# Side-chain changes in an antibody Fv designed against a PilZ domain protein

The starting design is an antibody Fv modelled against a PilZ domain-containing protein from Bacillaceae. Its heavy and light variable domains are called HC and LC, and residues are numbered sequentially along each chain. Every structure and binding outcome here is a computed prediction, and none is an experimental measurement.

Target: MRYKREEAFRFQFRTPLEATVKIIHLNRKKQETPSFPAAIMDISPNGTKFKSPMDIAIDENQYLMEISFNLDEKSIRMLGEPVWKKSVGSHSIYGFNGLEDEQTRCEIIQALKEYSKKLYHDLKTKQ

Starting design: VH: EVQLQQSGTVLARPGTSVKMSCKASGYSFRRSTIHWVKQRPGQGLEWIGSINIKNGDTNYKQKFKGKAKLTAVTSASTAYMEVNSLTNEDSAVYYCTRSVGGGTLFYWGQGTLVTVSA VL: DIQMTQTTSSLSASLGDRVTIGCRASQDIDKELNWYQQKPDGAVRLLIYYADRLFSGVPSRFSGSGSGTHFSLTISNLEQEDIGTYFCHQYYDDPLTFGSGTKLEIK

Co-folded model of the target and the binder:
Amino acid sequence: MRYKREEAFRFQFRTPLEATVKIIHLNRKKQETPSFPAAIMDISPNGTKFKSPMDIAIDENQYLMEISFNLDEKSIRMLGEPVWKKSVGSHSIYGFNGLEDEQTRCEIIQALKEYSKKLYHDLKTKQ
Amino acid sequence: EVQLQQSGTVLARPGTSVKMSCKASGYSFRRSTIHWVKQRPGQGLEWIGSINIKNGDTNYKQKFKGKAKLTAVTSASTAYMEVNSLTNEDSAVYYCTRSVGGGTLFYWGQGTLVTVSA
Amino acid sequence: DIQMTQTTSSLSASLGDRVTIGCRASQDIDKELNWYQQKPDGAVRLLIYYADRLFSGVPSRFSGSGSGTHFSLTISNLEQEDIGTYFCHQYYDDPLTFGSGTKLEIK
């Protein structure tokens, strides 16, 4: 399958979007750990960049994770994996690749369109 | 454009070994886990085991421990499976598949047919 | 080991039909269930993962549902290219196991 037909739209949040992350698998073994907090800095239909105080050993281990967030009244859950990490003080910033999921991709596109409309309207009414 | 290209058909004699290959392209091999699946003629799919490319860890279904050996050469983006002490029960199509993060087998090779006969 | 049971071993349907294929796990596997299609020539591809997530490039007429022990795959508006064998698969625990398959024929 080719995934180059649509350019990934990347949206940066002025205020990072609150999210939670749950580790589903560690090295293919089911995990029963609680979710932990994260903040999405930017998002595309195929992934996110998020920050979190949780330190995840992505260089040593394979993870399957679920990031959950609300975007314009839609509850969205993206399954994926962390692919890079940058430590910044007491937090780490992670690049997160979503697993290929056509429904989630479409939900994110739709939610971002509605979110962007609300931002544009709010900016116009402040004038 | 993720592809797994497997080596060609093997005709083998009982008691010998076969080593087959699975070459990956279009995705980061280092973050992959490669799985191997057996299918005998007219039968379903049976998982053999997996190899975590990042750290080299292997995991096998109990019946294949000592029977199959999984290895990889990361610089060549190629995984291998060797099946030893071949019998007629080893005659099957063997698929390699790759997963990322979990056990979902996202991409499949075309299969390698192994026929064991005297 | 977790056993995966597909109650229907073969199924005959007409073009345009809506078909549903069931799969039962011998224990609770949450949503760690996938569906694969094997074409008559042996080619295997992923259709649905995590019980209900559609893999990219798979037609939207395929859908999955369920959690725990009962799962189903639905094919709407059946097409000729849908001929093949459909397998469910759990990855909740090793060894990974597949259902015995449901062969779909078009008549």
């Amino acid at each position: 399958m080719r995934y180059k037909r649509e350019e990934a739209f990347r949206f940066q949040f002025r205020t990072p979007l609150e999210a939670t992350v749950k580790i589903i698998h560690l090295n293919r073994k089911k995990q029963e750990t609680p979710s932990f907090p994260a903040a999405i800095m930017d998002i595309s239909p195929n992934g996110t960049k998020f920050k979190s105080p949780m330190d995840i050993a992505i260089d040593e281990n394979q993870y399957l994770m679920e990031i959950s967030f609300n975007l314009d009244e839609k509850s969205i859950r993206m399954l994926g994996e962390p692919v890079w990490k940058k430590s910044v003080g007491s937090h780490s910033i992670y690049g997160f690749n979503g697993l290929e999921d056509e429904q989630t991709r479409c939900e994110i596109i739709q939610a971002l369109k509605e979110y962007s409309k609300k931002l544009y309207h709010d900016l116009k009414t402040k004038q | 454009e993720v592809q797994l290209q497997q080596s060609g058909t093997v005709l083998a004699r009982p008691g010998t070994s076969v080593k087959m290959s699975c070459k990956a392209s279009g995705y980061s091999f280092r973050r992959s886990t490669i799985h191997w699946v057996k299918q005998r003629p007219g039968q379903g799919l049976e998982w053999i085991g997996s190899i975590n490319i990042k750290n080299g860890d292997t995991n096998y279904k109990q019946k294949f421990k000592g029977k199959a050996k999984l290895t990889a050469v990361t610089s060549a983006s190629t995984a291998y499976m060797e099946v030893n002490s071949l019998t007629n029960e080893d005659s099957a199509v063997y698929y390699c598949t790759r997963s990322v993060g979990g056990g979902t087998l996202f991409y499949w090779g075309q299969g390698t047919l192994v026929t064991v006969s005297a | 080991d977790i056993q995966m049971t597909q109650t229907t071993s073969s199924l005959s349907a007409s073009l345009g039909d809506r078909v549903t294929i069931g799969c039962r796990a011998s224990q609770d596997i949450d949503k760690e269930l996938n569906w694969y299609q094997q074409k008559p020539d042996g080619a295997v591809r992923l259709l649905i993962y995590y019980a209900d997530r559609l893999f990219s490039g798979v037609p939207s007429r395929f859908s999955g549902s369920g959690s725990g022990t009962h799962f189903s795959l639905t094919i709407s508006n059946l097409e000729q290219e849908d001929i093949g064998t459909y397998f469910c698969h759990q990855y909740y625990d090793d060894p990974l196991t597949f259902g015995s398959g449901t062969k779909l024929e078009i008549k």

The HC loops lie against target R28, Q62, L64 and E81. LC CDR-L1 and CDR-L3 meet target H25, R28 and K30. CDR-L2 and the adjoining framework cover target L79 and the stretch from L99 to E102, where a loop runs into a helix. Each mutant is made from the baseline, the best design so far, and compared with it.

Mutant 1. With HC N52→H, predicted affinity sinks far below the baseline. HC N52, in CDR-H2, only grazes target N27 and Q62, yet the histidine mutant has no reliably modelled binding pose. An imidazole ring is bulkier than an amide and may not fit here, although such faint contacts do little to explain so large a loss.

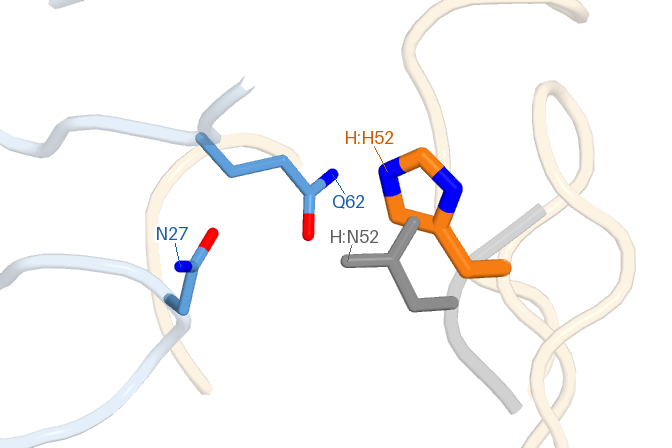
HC N52→H beside target N27 and Q62, with the old side chain gray, the new one orange and target residues blue. Only one of the repeated predictions is pictured each time, with dashes for its possible hydrogen bonds; the description keeps to bonds found in a majority of the models.

Mutant 2. HC G102→A is predicted to perform much worse than the baseline. This CDR-H3 glycine lies lightly against target H25, R28 and L64, and adding a methyl group leaves the placement of the Fv uncertain. The loop may have no room for a side chain, or may need backbone angles that glycine adopts most easily.

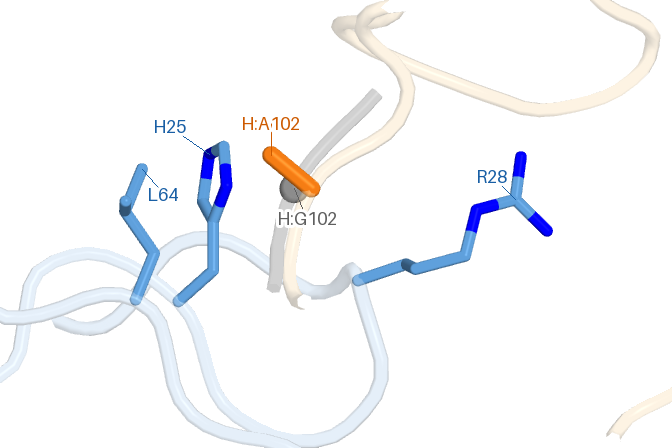
HC G102→A with target H25, R28 and L64.

Mutant 3. For HC Y27→D/LC D52→E/LC D94→G, the predicted verdict is a severely impaired binder. In the baseline, HC Y27 in CDR-H1 has no consistent target contact, LC D52 in CDR-L2 brushes target Q103, and LC D94 in CDR-L3 forms a salt bridge with target R28. No dependable pose emerges for the mutant. Removing the charge pair is a plausible cause, but its effect cannot be separated from those of the other changes.

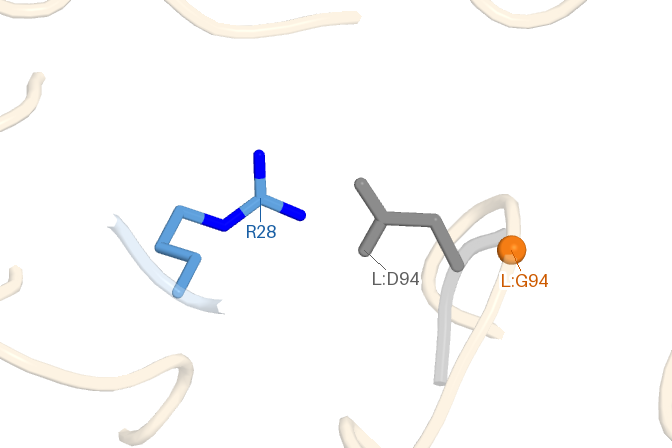
LC D94→G with target R28.

Mutant 4. The computed affinity of HC N52→Q/HC G102→S/LC L54→P falls well below the baseline, and its pose is unresolved. Both HC changes enlarge residues at positions already seen to be sensitive. LC L54, in CDR-L2, packs against target E102 and shares a backbone hydrogen bond with it. Proline lacks an amide hydrogen and restricts the backbone, so it could disturb that pairing. Any of the three changes might be responsible.

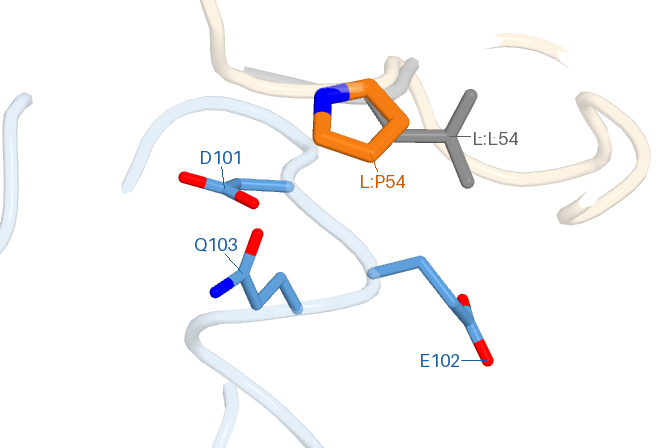
LC L54→P, laid onto the baseline pose, with target D101, E102 and Q103.

Mutant 5. LC D30→L fares worse than the baseline in the prediction. The CDR-L1 aspartate forms a salt bridge with target K30, whereas the leucine mutant cannot be placed with confidence. Leucine is branched like aspartate but offers nothing to a lysine's positive charge, which suggests that the carboxylate matters.

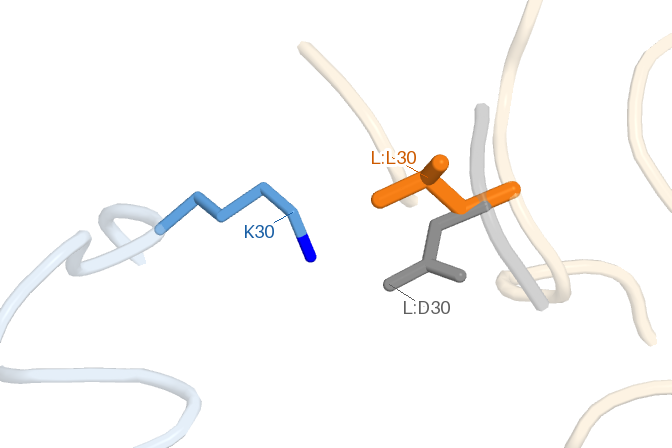
LC D30→L with target K30.

Mutant 6. HC G102→A/LC S56→P/LC D94→W is judged a greatly impaired binder by computation, with no trustworthy pose. Proline replaces a CDR-L2 serine that rests against target E100, and tryptophan removes the charge that pairs with target R28. Since HC G102→A causes a large loss by itself, this mutant says little about either LC change.

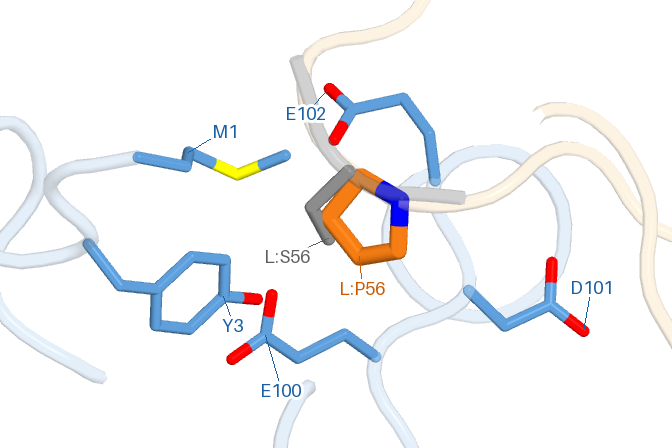
LC S56→P, laid onto the baseline pose, with target M1, Y3, E100, D101 and E102.

Mutant 7. With LC Y91→E, predicted affinity rises far above the baseline. The CDR-L3 tyrosine packs against target H25, while the glutamate only skims target H25 and L64, so the local contacts do not explain the gain.

The HC contacts also shift. HC N52 now packs against target Q62, and HC K54 moves its hydrogen bond from the backbone of target D59 to that of N61. The salt bridge from HC E1 to target R2 disappears, as does the backbone hydrogen bond from HC G101 to target L64. Removing the ring may let the Fv settle differently. This mutant becomes the baseline.

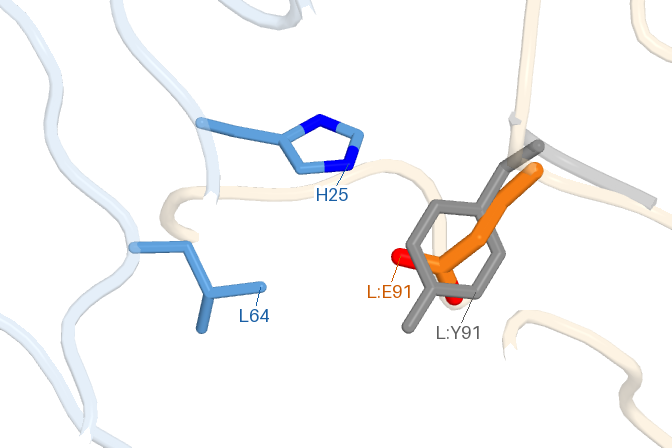
LC Y91→E with target H25 and L64.

Mutant 8. HC Y107→W is expected to perform on par with the baseline. The CDR-H3 tyrosine hydrogen-bonds to target E100, and the tryptophan makes no lasting target contact. That bond seems dispensable, perhaps because water can satisfy the glutamate equally well. The change is not retained.

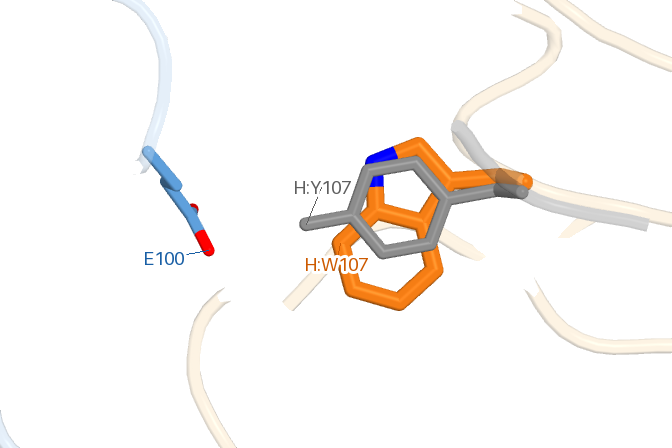
HC Y107→W with target E100.

Mutant 9. For LC L54→Y, the modelled verdict is an equivalent binder. Tyrosine keeps both the packing and the backbone hydrogen bond with target E102, and extends the packing to target Q103. Nearby, LC S56 gains a hydrogen bond to target E100. The extra contacts bring no clear benefit, suggesting that the backbone at LC 54 matters more than the size of its side chain. The baseline keeps leucine.

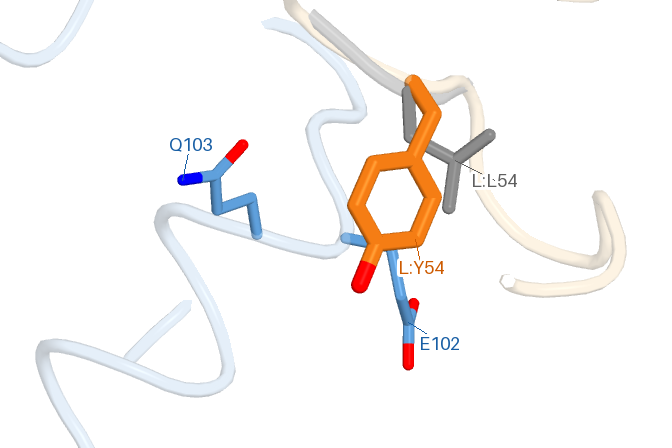
LC L54→Y with target E102 and Q103.

Mutant 10. The computed affinity of LC Y49→F climbs above the baseline. This framework tyrosine, just before CDR-L2, packs against target L99 and E100 and hydrogen-bonds to the E100 backbone. Phenylalanine gives up that bond but keeps the packing and extends it to target D101. LC S56 now hydrogen-bonds to the target E100 backbone, and LC L54 reaches target Q103.

Deleting the hydroxyl probably lets CDR-L2 sit more snugly, with a neighbor satisfying the target backbone instead. The change joins LC E91 in the new baseline.

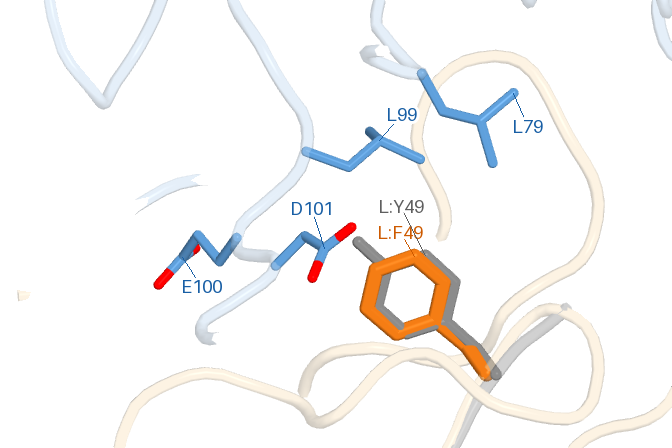
LC Y49→F with target L79, L99, E100 and D101.

Mutant 11. HC G101→E/LC R53→W/LC D94→W performs far worse than the baseline in the model and has no settled pose. HC G101, in CDR-H3, lies close to target H25, R28, Y63 and L64, where a glutamate may be crowded. LC R53, in CDR-L2, forms salt bridges with target E66 and D101, hydrogen-bonds to the R77 backbone and packs against L79 and D101. Tryptophan cannot supply its charge, nor that of LC D94 opposite target R28. Each change is a plausible liability, but none is isolated.

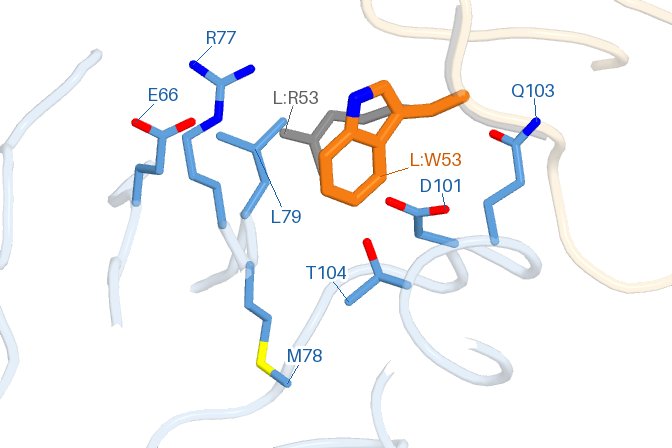
LC R53→W, laid onto the baseline pose, with target E66, R77, M78, L79, D101, Q103 and T104.

Mutant 12. For HC Y107→W/LC E32→D/LC E91→Y, the predicted verdict is an improved binder. HC W107 again loses contact with target E100. In CDR-L1, the shorter LC D32 no longer packs against target H25 but keeps its hydrogen bond to H25 and its salt bridge with K30. The restored LC Y91 packs against target H25, and LC D30 adds packing against target K30.

The hydrogen bonds from HC K54 and G101 to the backbones of target D59 and L64 return. HC R31 loses its salt bridge with target E81, and HC N52 loses its hold on target Q62. The shorter acid may suit a tyrosine alongside it at target H25, but no single change can be credited. Given mutant 7, the preference at LC 91 appears to depend on its surroundings. All three changes enter the baseline.

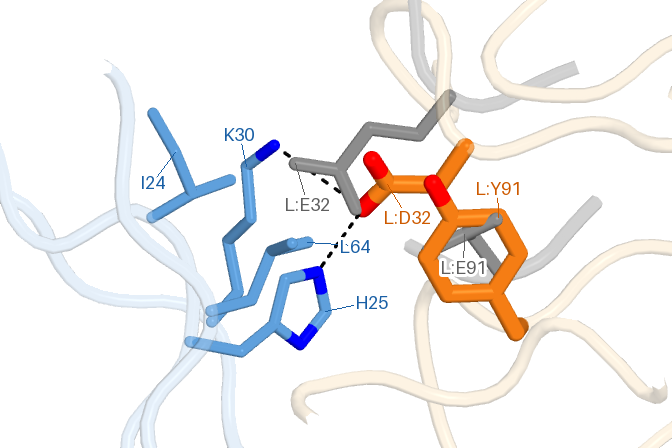
LC E32→D/LC E91→Y with target I24, H25, K30 and L64.

Mutant 13. With HC S32→T/HC T33→P/HC K54→I, predicted affinity drops below the baseline. In CDR-H1, HC T32 grazes target Q62 just as serine does, while HC P33 replaces a hydrogen bond to Q62 with packing. In CDR-H2, HC I54 also packs against target Q62, giving up the lysine's hydrogen bond to the target D59 backbone.

HC V100 gains packing against target L99, but the contacts of HC H35 with target R28, HC G101 with target L64 and LC D52 with target Q103 are lost. This polar target loop seems to prefer hydrogen-bonding partners, though the individual effects are unknown.

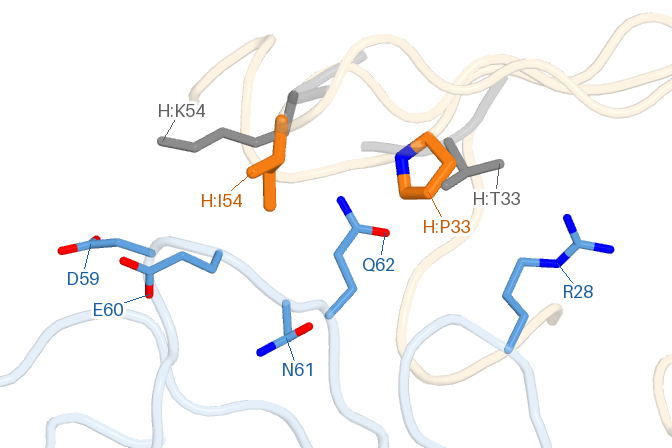
HC T33→P/HC K54→I with target R28, D59, E60, N61 and Q62.

Mutant 14. LC D30→G is computed to perform worse than the baseline. Glycine loses both the salt bridge and the packing with target K30, and LC D32 stops packing against that lysine too. New packing of HC K54 against target D59 evidently does not compensate. Because leucine and glycine both lower the prediction, the missing negative charge is a likelier cause than size.

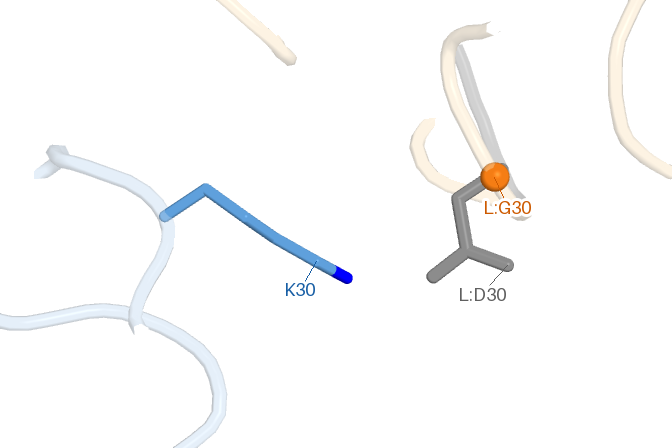
LC D30→G with target K30.

The best design overall is mutant 12, which differs from the start by HC Y107→W/LC E32→D/LC Y49→F. It is predicted to bind far better than the starting design, and its interface is modelled with confidence.

Final design: VH: EVQLQQSGTVLARPGTSVKMSCKASGYSFRRSTIHWVKQRPGQGLEWIGSINIKNGDTNYKQKFKGKAKLTAVTSASTAYMEVNSLTNEDSAVYYCTRSVGGGTLFWWGQGTLVTVSA VL: DIQMTQTTSSLSASLGDRVTIGCRASQDIDKDLNWYQQKPDGAVRLLIFYADRLFSGVPSRFSGSGSGTHFSLTISNLEQEDIGTYFCHQYYDDPLTFGSGTKLEIK

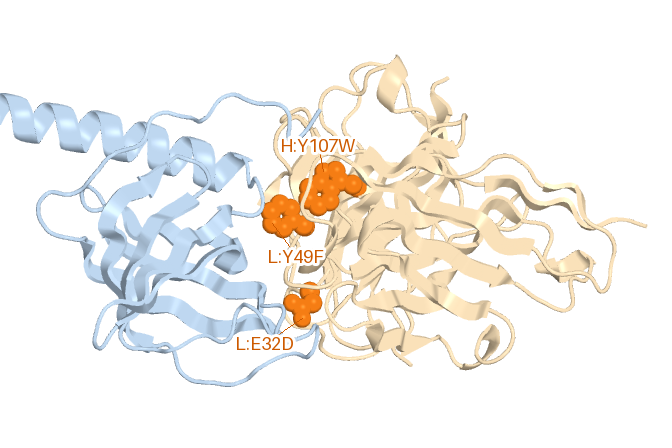
The final complex, with the target pale blue, the binder pale orange and the side chains that differ from the start shown as orange spheres.

Against this target, the predictions favor acids facing the basic loop: aspartates at LC 30 and LC 32 for target K30, and at LC 94 for target R28. The evidence is most direct for LC D30. Along target L99 to T104, they favor phenylalanine over tyrosine at LC 49, with LC 54 and LC 56 free to make backbone hydrogen bonds. LC R53 supplies a positive charge opposite target D101, although it, like LC D94, is never changed alone.

On the HC side, the favored arrangement keeps glycines at 101 and 102 near target L64, asparagine at 52, and hydrogen-bond donors at 33 and 54 for target Q62 and D59. HC 107 accepts tyrosine or tryptophan, LC 54 accepts leucine or tyrosine, and LC 91 is best chosen together with its neighbors. The predictions argue against enlarging HC 52 or HC 102, neutralizing LC 30, or exchanging the polar contacts around target Q62 for nonpolar packing.